User: The target is an SprT-like domain-containing protein from Chloroflexota: MQSPAGGWLSISSERGDDWLAEQLENLWEDRFQDTPRVNNVEIYFARPWKTRLGVISLIGNGHQTSIRINSLLCDSQVPDEICIVTVAHELVHYAHGFGSPLPRKFAHPHQGNVVSRELVLRGLSRELQYYRDWIADNWYPFYYSQMGHRRGRGHLRDVHRQPHARSAACHT

The starting minibinder is: MSKLLAYLTPREREIAEKGEELYERLEKNRAASFLALKEEYPDEDDRDLAFAVVAAREGETIPDKIDQILDEVRAR

Co-folded model of the target and the binder:
């Protein structure tokens, strides 16, 4: 939504953790019904990574799965589909036993295109194709427009020094 | 050459250009290219090195490729 003055109102165009949780539930119900939810699962926007859009972790001695989504994906310039496919990607890891208590199905989480095959089998092939096309053309230019020019050096880790701040970039 | 190179810092571009050189020299084997790049830049973060292996090539610079390279290296 644009304001009457022609400016952007960040409130009207940003996503929050509640929206993420809603997408997770929708995906689980619609596409992952056969994947048992065997622990507590939380999801939230975390931090701005250059090369990660999402991360799934098993913590609390297996009682908790944490799905952390790149905080730059809060921005409405990033299509909803990018977030949704990112969440679906992490749910594939959950189903494959990575970041979850479920049995591991593979030696490595990204071997042999197993994630993209799973997404296609679950009826998300068009969303995956849109995701791939958008990322290929837009993600790194967007990332650098938000993060990289102020650093002016080749030390890429500087963008990852923020402490883990659950949804801090997205709630305002 | 990918349009991505224009957005990189000078350091990132240096490493990405070396990564592309190694990729061509090592018969387009991205795991071997990563390992050779790590020998040359041992203090750089592994994800930044994997990024550099693919950054020069249009359509190859998606986050999945970085994860795939690192899994290929671990499988060796």
């Amino acid at each position: 939504m644009q304001s009457p003055a022609g400016g952007w109102l960040s409130i009207s165009s940003e996503r929050g953790d509640d929206w993420l949780a809603e997408q997770l539930e929708n995906l689980w119900e619609d596409r992952f019904q056969d994947t048992p939810r065997v622990n507590n699962v939380e999801i939230y926007f975390a931090r701005p990574w250059k090369t990660r859009l999402g991360v799934i972790s098993l913590i609390g001695n297996g009682h908790q799965t944490s799905i952390r989504i790149n905080s730059l994906l809060c921005d409405s310039q990033v299509p909803d589909e990018i977030c949704i496919v990112t969440v679906a990607h992490e749910l594939v890891h959950y189903a494959h036993g990575f970041g979850s208590p479920l049995p591991r199905k593979f030696a490595h989480p990204h071997q042999g295109n197993v994630v993209s095959r799973e997404l296609v089998l679950r009826g998300l092939s068009r969303e995956l194709q849109y995701y791939r096309d958008w990322i290929a053309d837009n993600w790194y230019p967007f990332y650098y427009s938000q993060m990289g020019h102020r650093r002016g050096r080749g030390h890429l880790r500087d963008v990852h020094r923020q402490p883990h701040a659950r949804s801090a970039a997205c709630h305002t | 050459m990918s349009k991505l190179l224009a957005y990189l810092t000078p350091r990132e571009r240096e490493i990405a250009e070396k990564g592309e050189e190694l990729y061509e020299r090592l018969e387009k084997n991205r795991a071997a290219s990563f390992l050779a790049l790590k020998e040359e830049y041992p203090d750089e973060d592994d994800r930044d090195l994997a990024f550099a292996v693919v950054a020069a090539r249009e359509g190859e610079t998606i986050p999945d490729k970085i994860d795939q390279i690192l899994d290929e290296v671990r499988a060796r």

Expert: All structures and binding outcomes here are predictions from modelled interfaces, not measurements.

User: What does F51G+I62H+P63V+I66V do to the binder?

Expert: It is predicted to bind far more weakly than the starting design, our parent. Binder F51, in helix 4, originally rests against target K50, T51 and Y140. In helix 5, I62 meets target I135 and A136, while P63 and I66 meet target T51. The variant has no reliable placement. Losing the aromatic ring may matter, but the four changes cannot be separated.

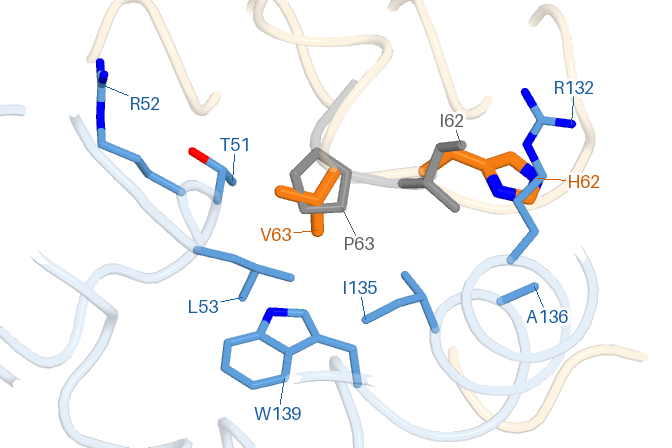
P63V and I62H, with old side chains gray and new ones orange, near target T51, I135 and A136 in blue. Only one of the repeated predictions is pictured each time, with dashes for its possible hydrogen bonds; the text follows the consensus of the predictions, so the two can differ.

User: How about L4F+L8P?

Expert: Predicted binding is much weaker. In the parent, L4 in helix 1 lies against target Y140, and L8 in the following loop against target Y144. Phenylalanine might crowd the site and proline might distort the loop, though no dependable model shows either.

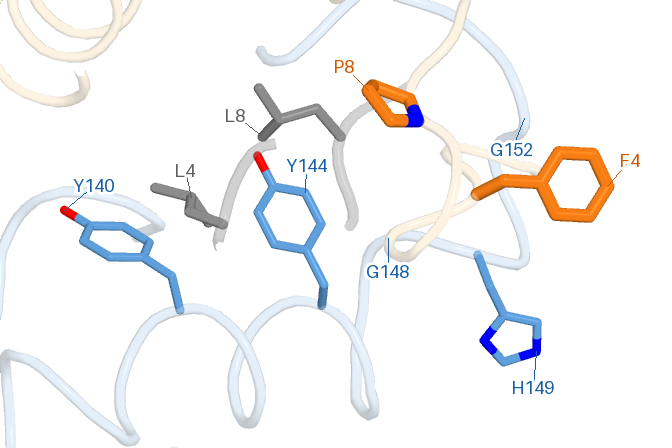
L4F and L8P, overlaid on the parent's pose, near target Y140 and Y144.

User: And D48A+F51Y+P63Y+D64K?

Expert: This too is predicted to bind far more weakly, with its position uncertain. Binder D48 and D64 only graze the target in the parent, whereas F51 and P63 both press on target T51, where larger replacements may not fit.

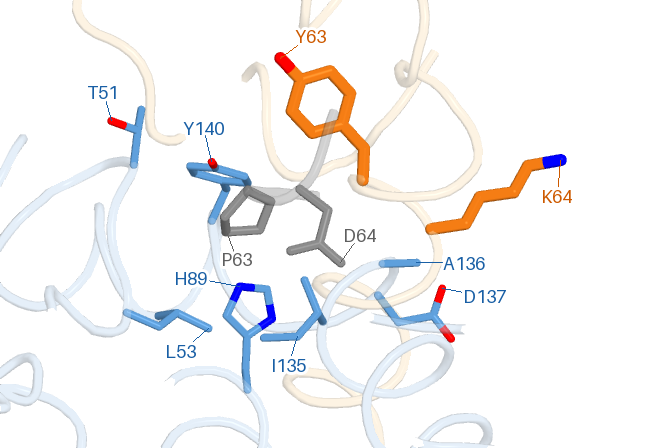
P63Y and D64K, overlaid on the parent's pose, near target T51, L53 and H89.

User: What happens with F51H+P63K?

Expert: The prediction is much weaker binding, without a trustworthy pose. Both changes put polar groups where nonpolar rings covered target T51 and its neighbours, which plausibly spoils the packing.

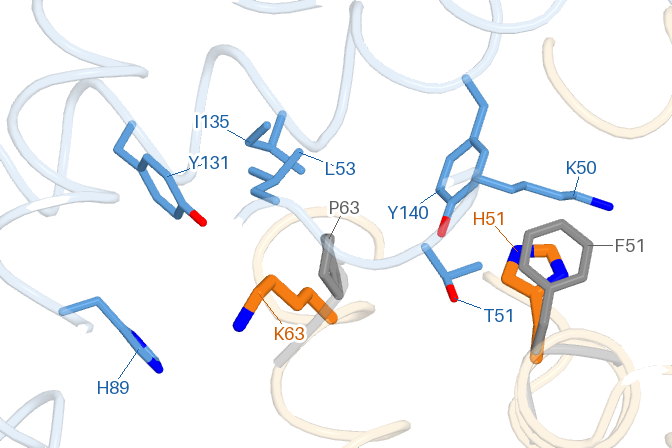
P63K and F51H near target K50, T51 and Y140.

User: What about D64E+I66V, both in helix 5?

Expert: This design is predicted to bind more tightly and becomes the parent. Where D64 only brushed target H89, E64 forms a salt bridge with target R132, probably helped by glutamate's extra reach. The smaller V66 still touches target T51. Nearby packing shifts: binder I62 and P63 gain target Y140 and give up I135 and L53 respectively, while binder T61 leaves Y140. The salt bridge is an appealing explanation, but neither change is tested alone.

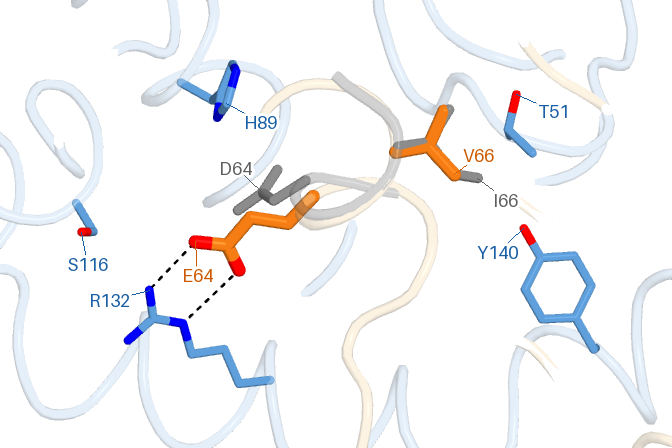
D64E and I66V near target T51, H89 and R132.

User: On that parent, what does E12F+I62M+V66W+R74N do?

Expert: It is expected to bind far more weakly. Binder E12, in helix 2, makes a salt bridge with target K50 and a hydrogen bond to target Y144, and phenylalanine can make neither. W66 may also be too bulky beside target T51, though the new contacts are uncertain.

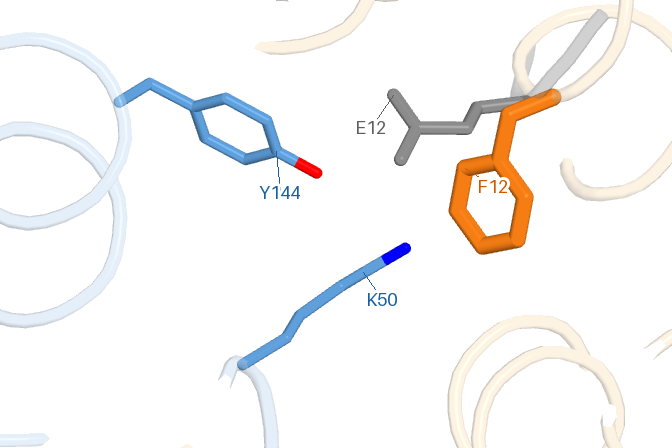
E12F, overlaid on the parent's pose, near target K50 and Y144.

User: How does L4Y+Y7F+I62M+E64A fare?

Expert: Much weaker binding is predicted. Binder Y4 gains a hydrogen bond to the backbone of target A136, and binder K3 pairs with target D137. However, A64 loses the salt bridge to target R132, position 7 loses its backbone hydrogen bond to target H149, and M62 trades target Y140 for R132 and I135. Binder F51 also leaves target K50. The gains apparently fail to offset the losses.

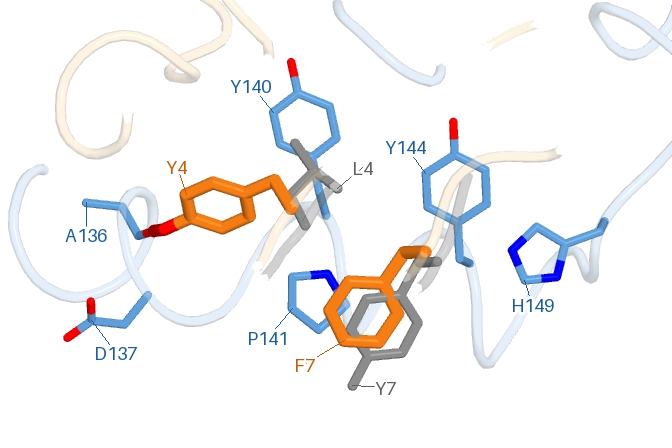
L4Y and Y7F near target A136, Y140, P141 and Y144.

User: What comes of L4A+D48K?

Expert: The pair is predicted to bind far more weakly and cannot be placed reliably. In the parent, L4 spans target Y140 and Y144, and D48 in helix 4 now forms a salt bridge with target K50. Alanine offers less packing surface and lysine reverses the charge, so either could hurt.

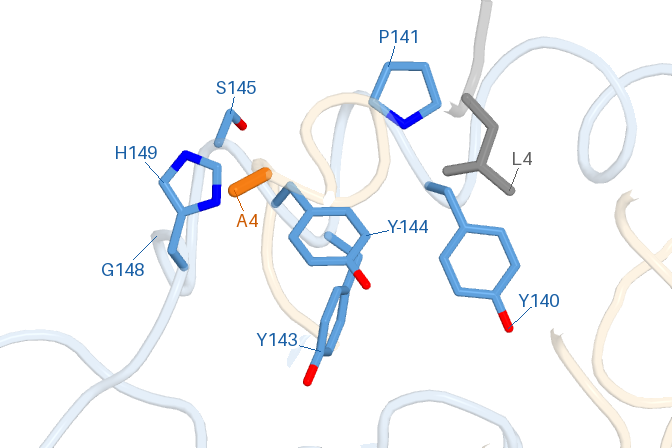
L4A, overlaid on the parent's pose, near target Y140, P141 and Y144.

User: And a round with Y7H+T9N+E12L+T61W?

Expert: Modelled binding is much weaker. The loop residue W61 spreads across target T51, I135, W139 and Y140, and N9 keeps contact with target H149. But L12 loses glutamate's polar bonds to target K50 and Y144, and binder positions 4, 7 and 8 all stop packing against Y144. This suggests that extra bulk elsewhere cannot replace the hold on that tyrosine.

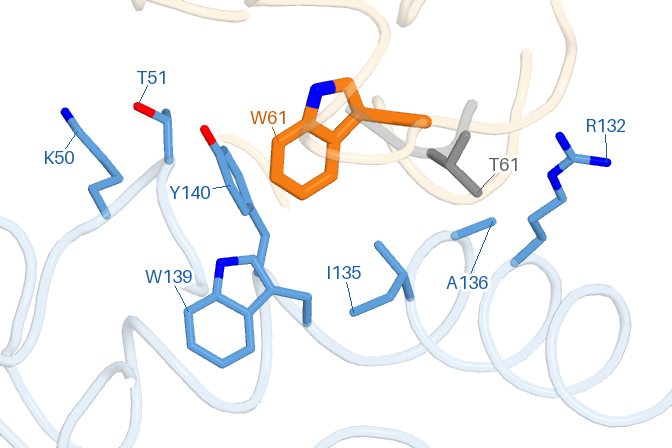
T61W near target T51, I135, W139 and Y140.

User: What does A6Q+V54L+T61S+R74A do?

Expert: Tighter binding is predicted, so all four changes carry forward into the new parent. Binder positions 6 and 54 have no lasting target contact before or after, and position 74 still only skims target H108. S61 keeps target R132 but drops I135, and binder D71 gains a hydrogen bond to target H110. These small differences do not clearly explain the improvement.

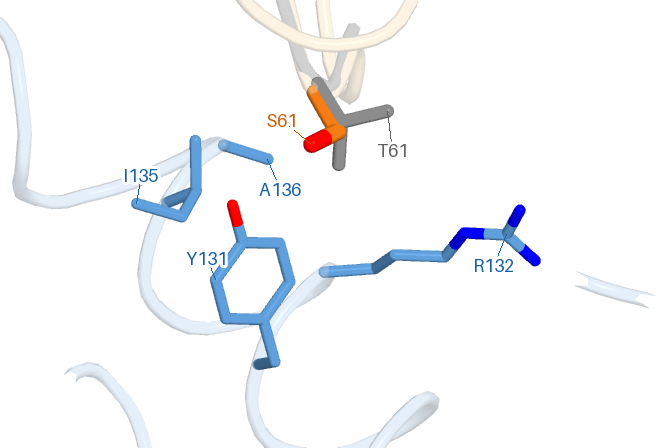
T61S near target R132 and I135.

User: How about R47A+F51Y, in helix 4?

Expert: That variant is predicted to bind far more weakly, with no credible pose. Binder R47 sits near the like-charged target R52, but also hydrogen-bonds to target T51, including its backbone. Alanine removes the repulsion along with the side chain's bonding ability. The hydroxyl added at binder position 51 may also disturb packing.

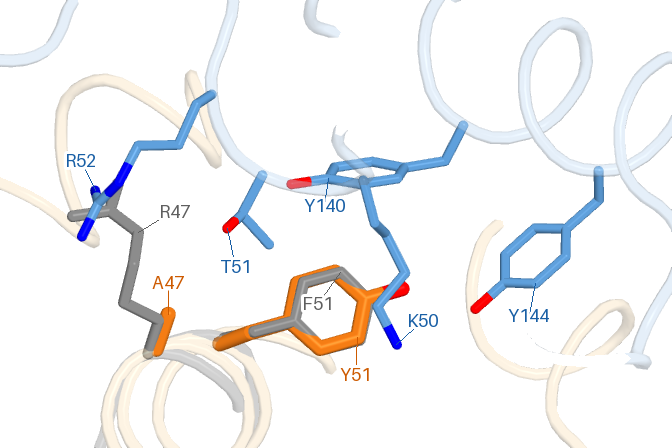
F51Y and R47A near target T51, R52 and Y140.

User: What happens with I62L+A75V?

Expert: Predicted binding is much weaker, modest as the changes look. At the start of helix 5, L62 moves from target Y140 to I135 and A136, and binder S61 loses target R132. Near the far end, V75 settles against target H108. Side-chain shape at 62 may matter, but this round does not isolate it.

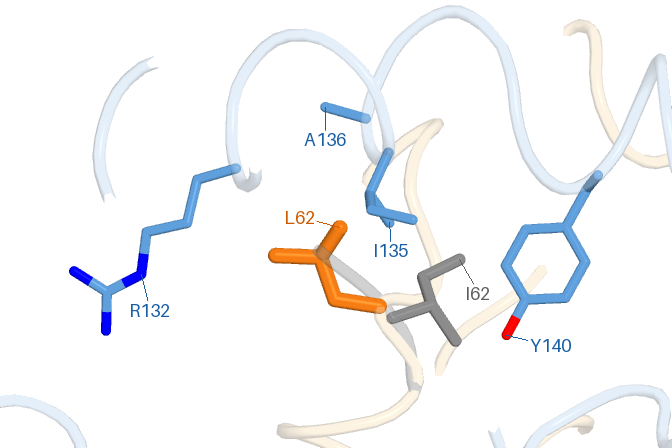
I62L near target I135, A136 and Y140.

User: And E12D+P63S+V66T+D67S?

Expert: It is expected to bind far more weakly, and its placement is unresolved. The shorter D12 may not reach target K50 and Y144. In the parent, P63 nestles among target T51, I135 and Y140, V66 touches T51, and D67 touches target H110. Small polar replacements could loosen that packing.

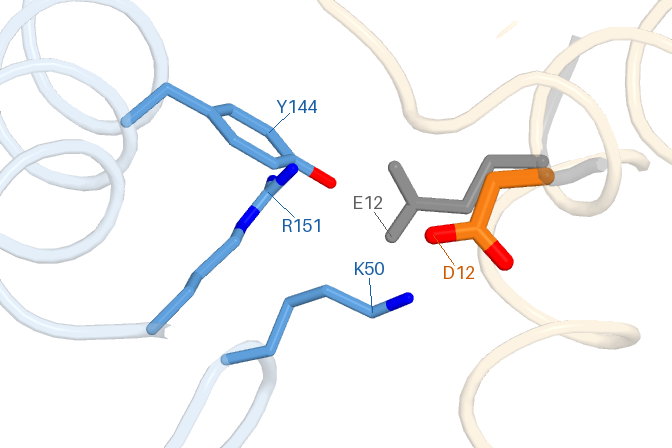
E12D, overlaid on the parent's pose, near target K50 and Y144.

User: What about L8M+E60D+D67R+A75F?

Expert: Again the prediction is far weaker binding. The parent's L8 contacts target Y144 and its D67 contacts target H110, while E60 and A75 hardly reach the target. A long, positive arginine may suit the histidine poorly, but without a reliable model the cause stays open.

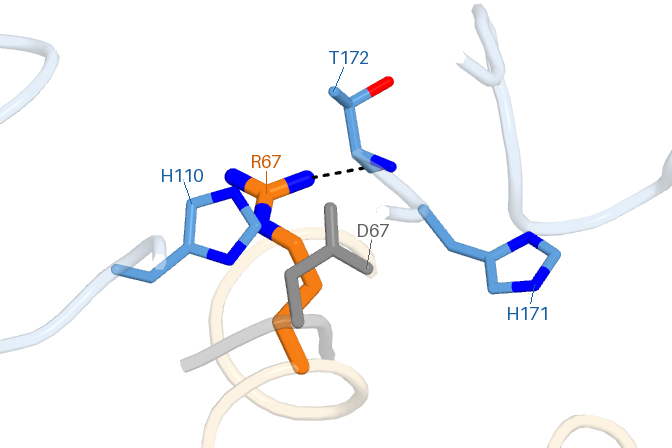
D67R near target H110, H171 and T172.

User: How does L8V+R47L+S61W+P63Y fare?

Expert: This combination is predicted to bind much more weakly, with no settled pose. Leucine cannot reproduce arginine's side-chain hydrogen bonding at target T51, and valine may fall short of target Y144. Large rings at binder positions 61 and 63 could also crowd target R132, I135 and Y140.

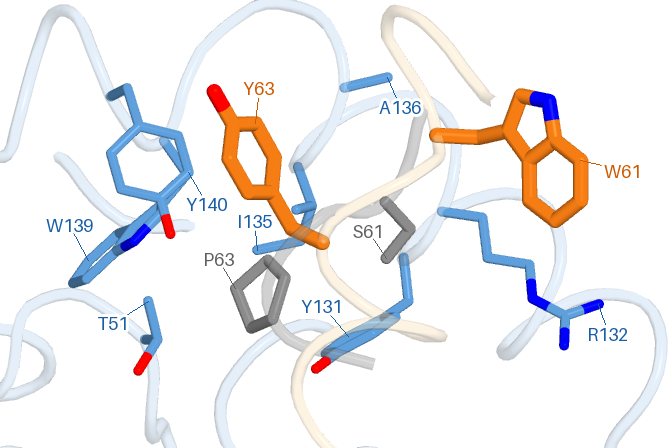
P63Y and S61W, overlaid on the parent's pose, near target R132, I135 and Y140.

User: What does L8F+D48M do?

Expert: Far weaker binding is predicted. Methionine cannot keep D48's salt bridge with target K50, and phenylalanine may fit target Y144 less well than leucine does. Both are inferences from the parent, since the variant's contacts are uncertain.

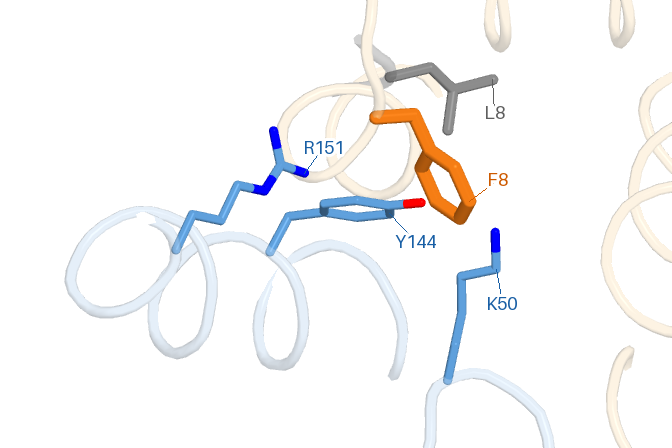
L8F, overlaid on the parent's pose, near target K50, Y144 and R151.

User: Which design is best overall, and what does this target want?

Expert: The best carries A6Q+V54L+T61S+D64E+I66V+R74A and is predicted to bind far more tightly than the start, with a confidently modelled interface.

Its sequence is: MSKLLQYLTPREREIAEKGEELYERLEKNRAASFLALKEEYPDEDDRDLAFAVLAAREGESIPEKVDQILDEVAAR

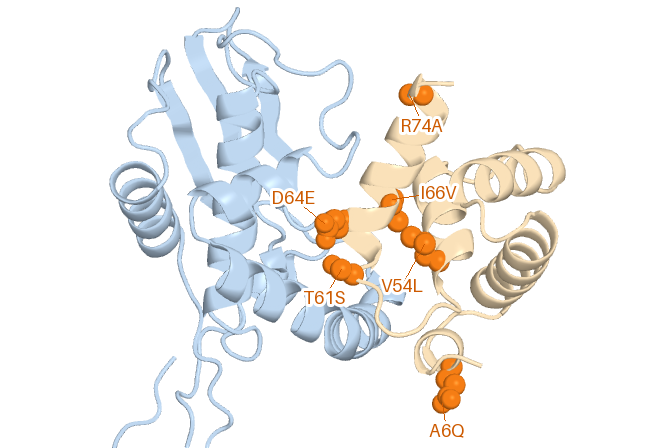
The whole final complex, with the target pale blue, the binder pale orange and side chains that differ from the start as orange spheres.

The predictions favor a closely fitted, largely nonpolar centre. Binder L4, Y7 and L8 gather around target Y144, while binder F51, I62, P63 and V66 cover the patch formed by target T51 and Y140. That means aromatic rings at 7 and 51, medium aliphatic side chains at 4, 8, 62 and 66, and proline at 63.

Around this centre, they favor acidic binder residues facing the target's basic ones: E12 and D48 for target K50, and E64 for target R132. Hydrogen bonds from binder R47, Q68 and D71 to target T51, N113 and H110, respectively, round out the site.

They disfavor variants that remove those salt bridges, loosen the packing on target Y144, replace binder F51, I62 or P63, or put tryptophan at 61 or 66. Because every round combines changes, these are patterns across designs, and the share owed to any one position remains uncertain.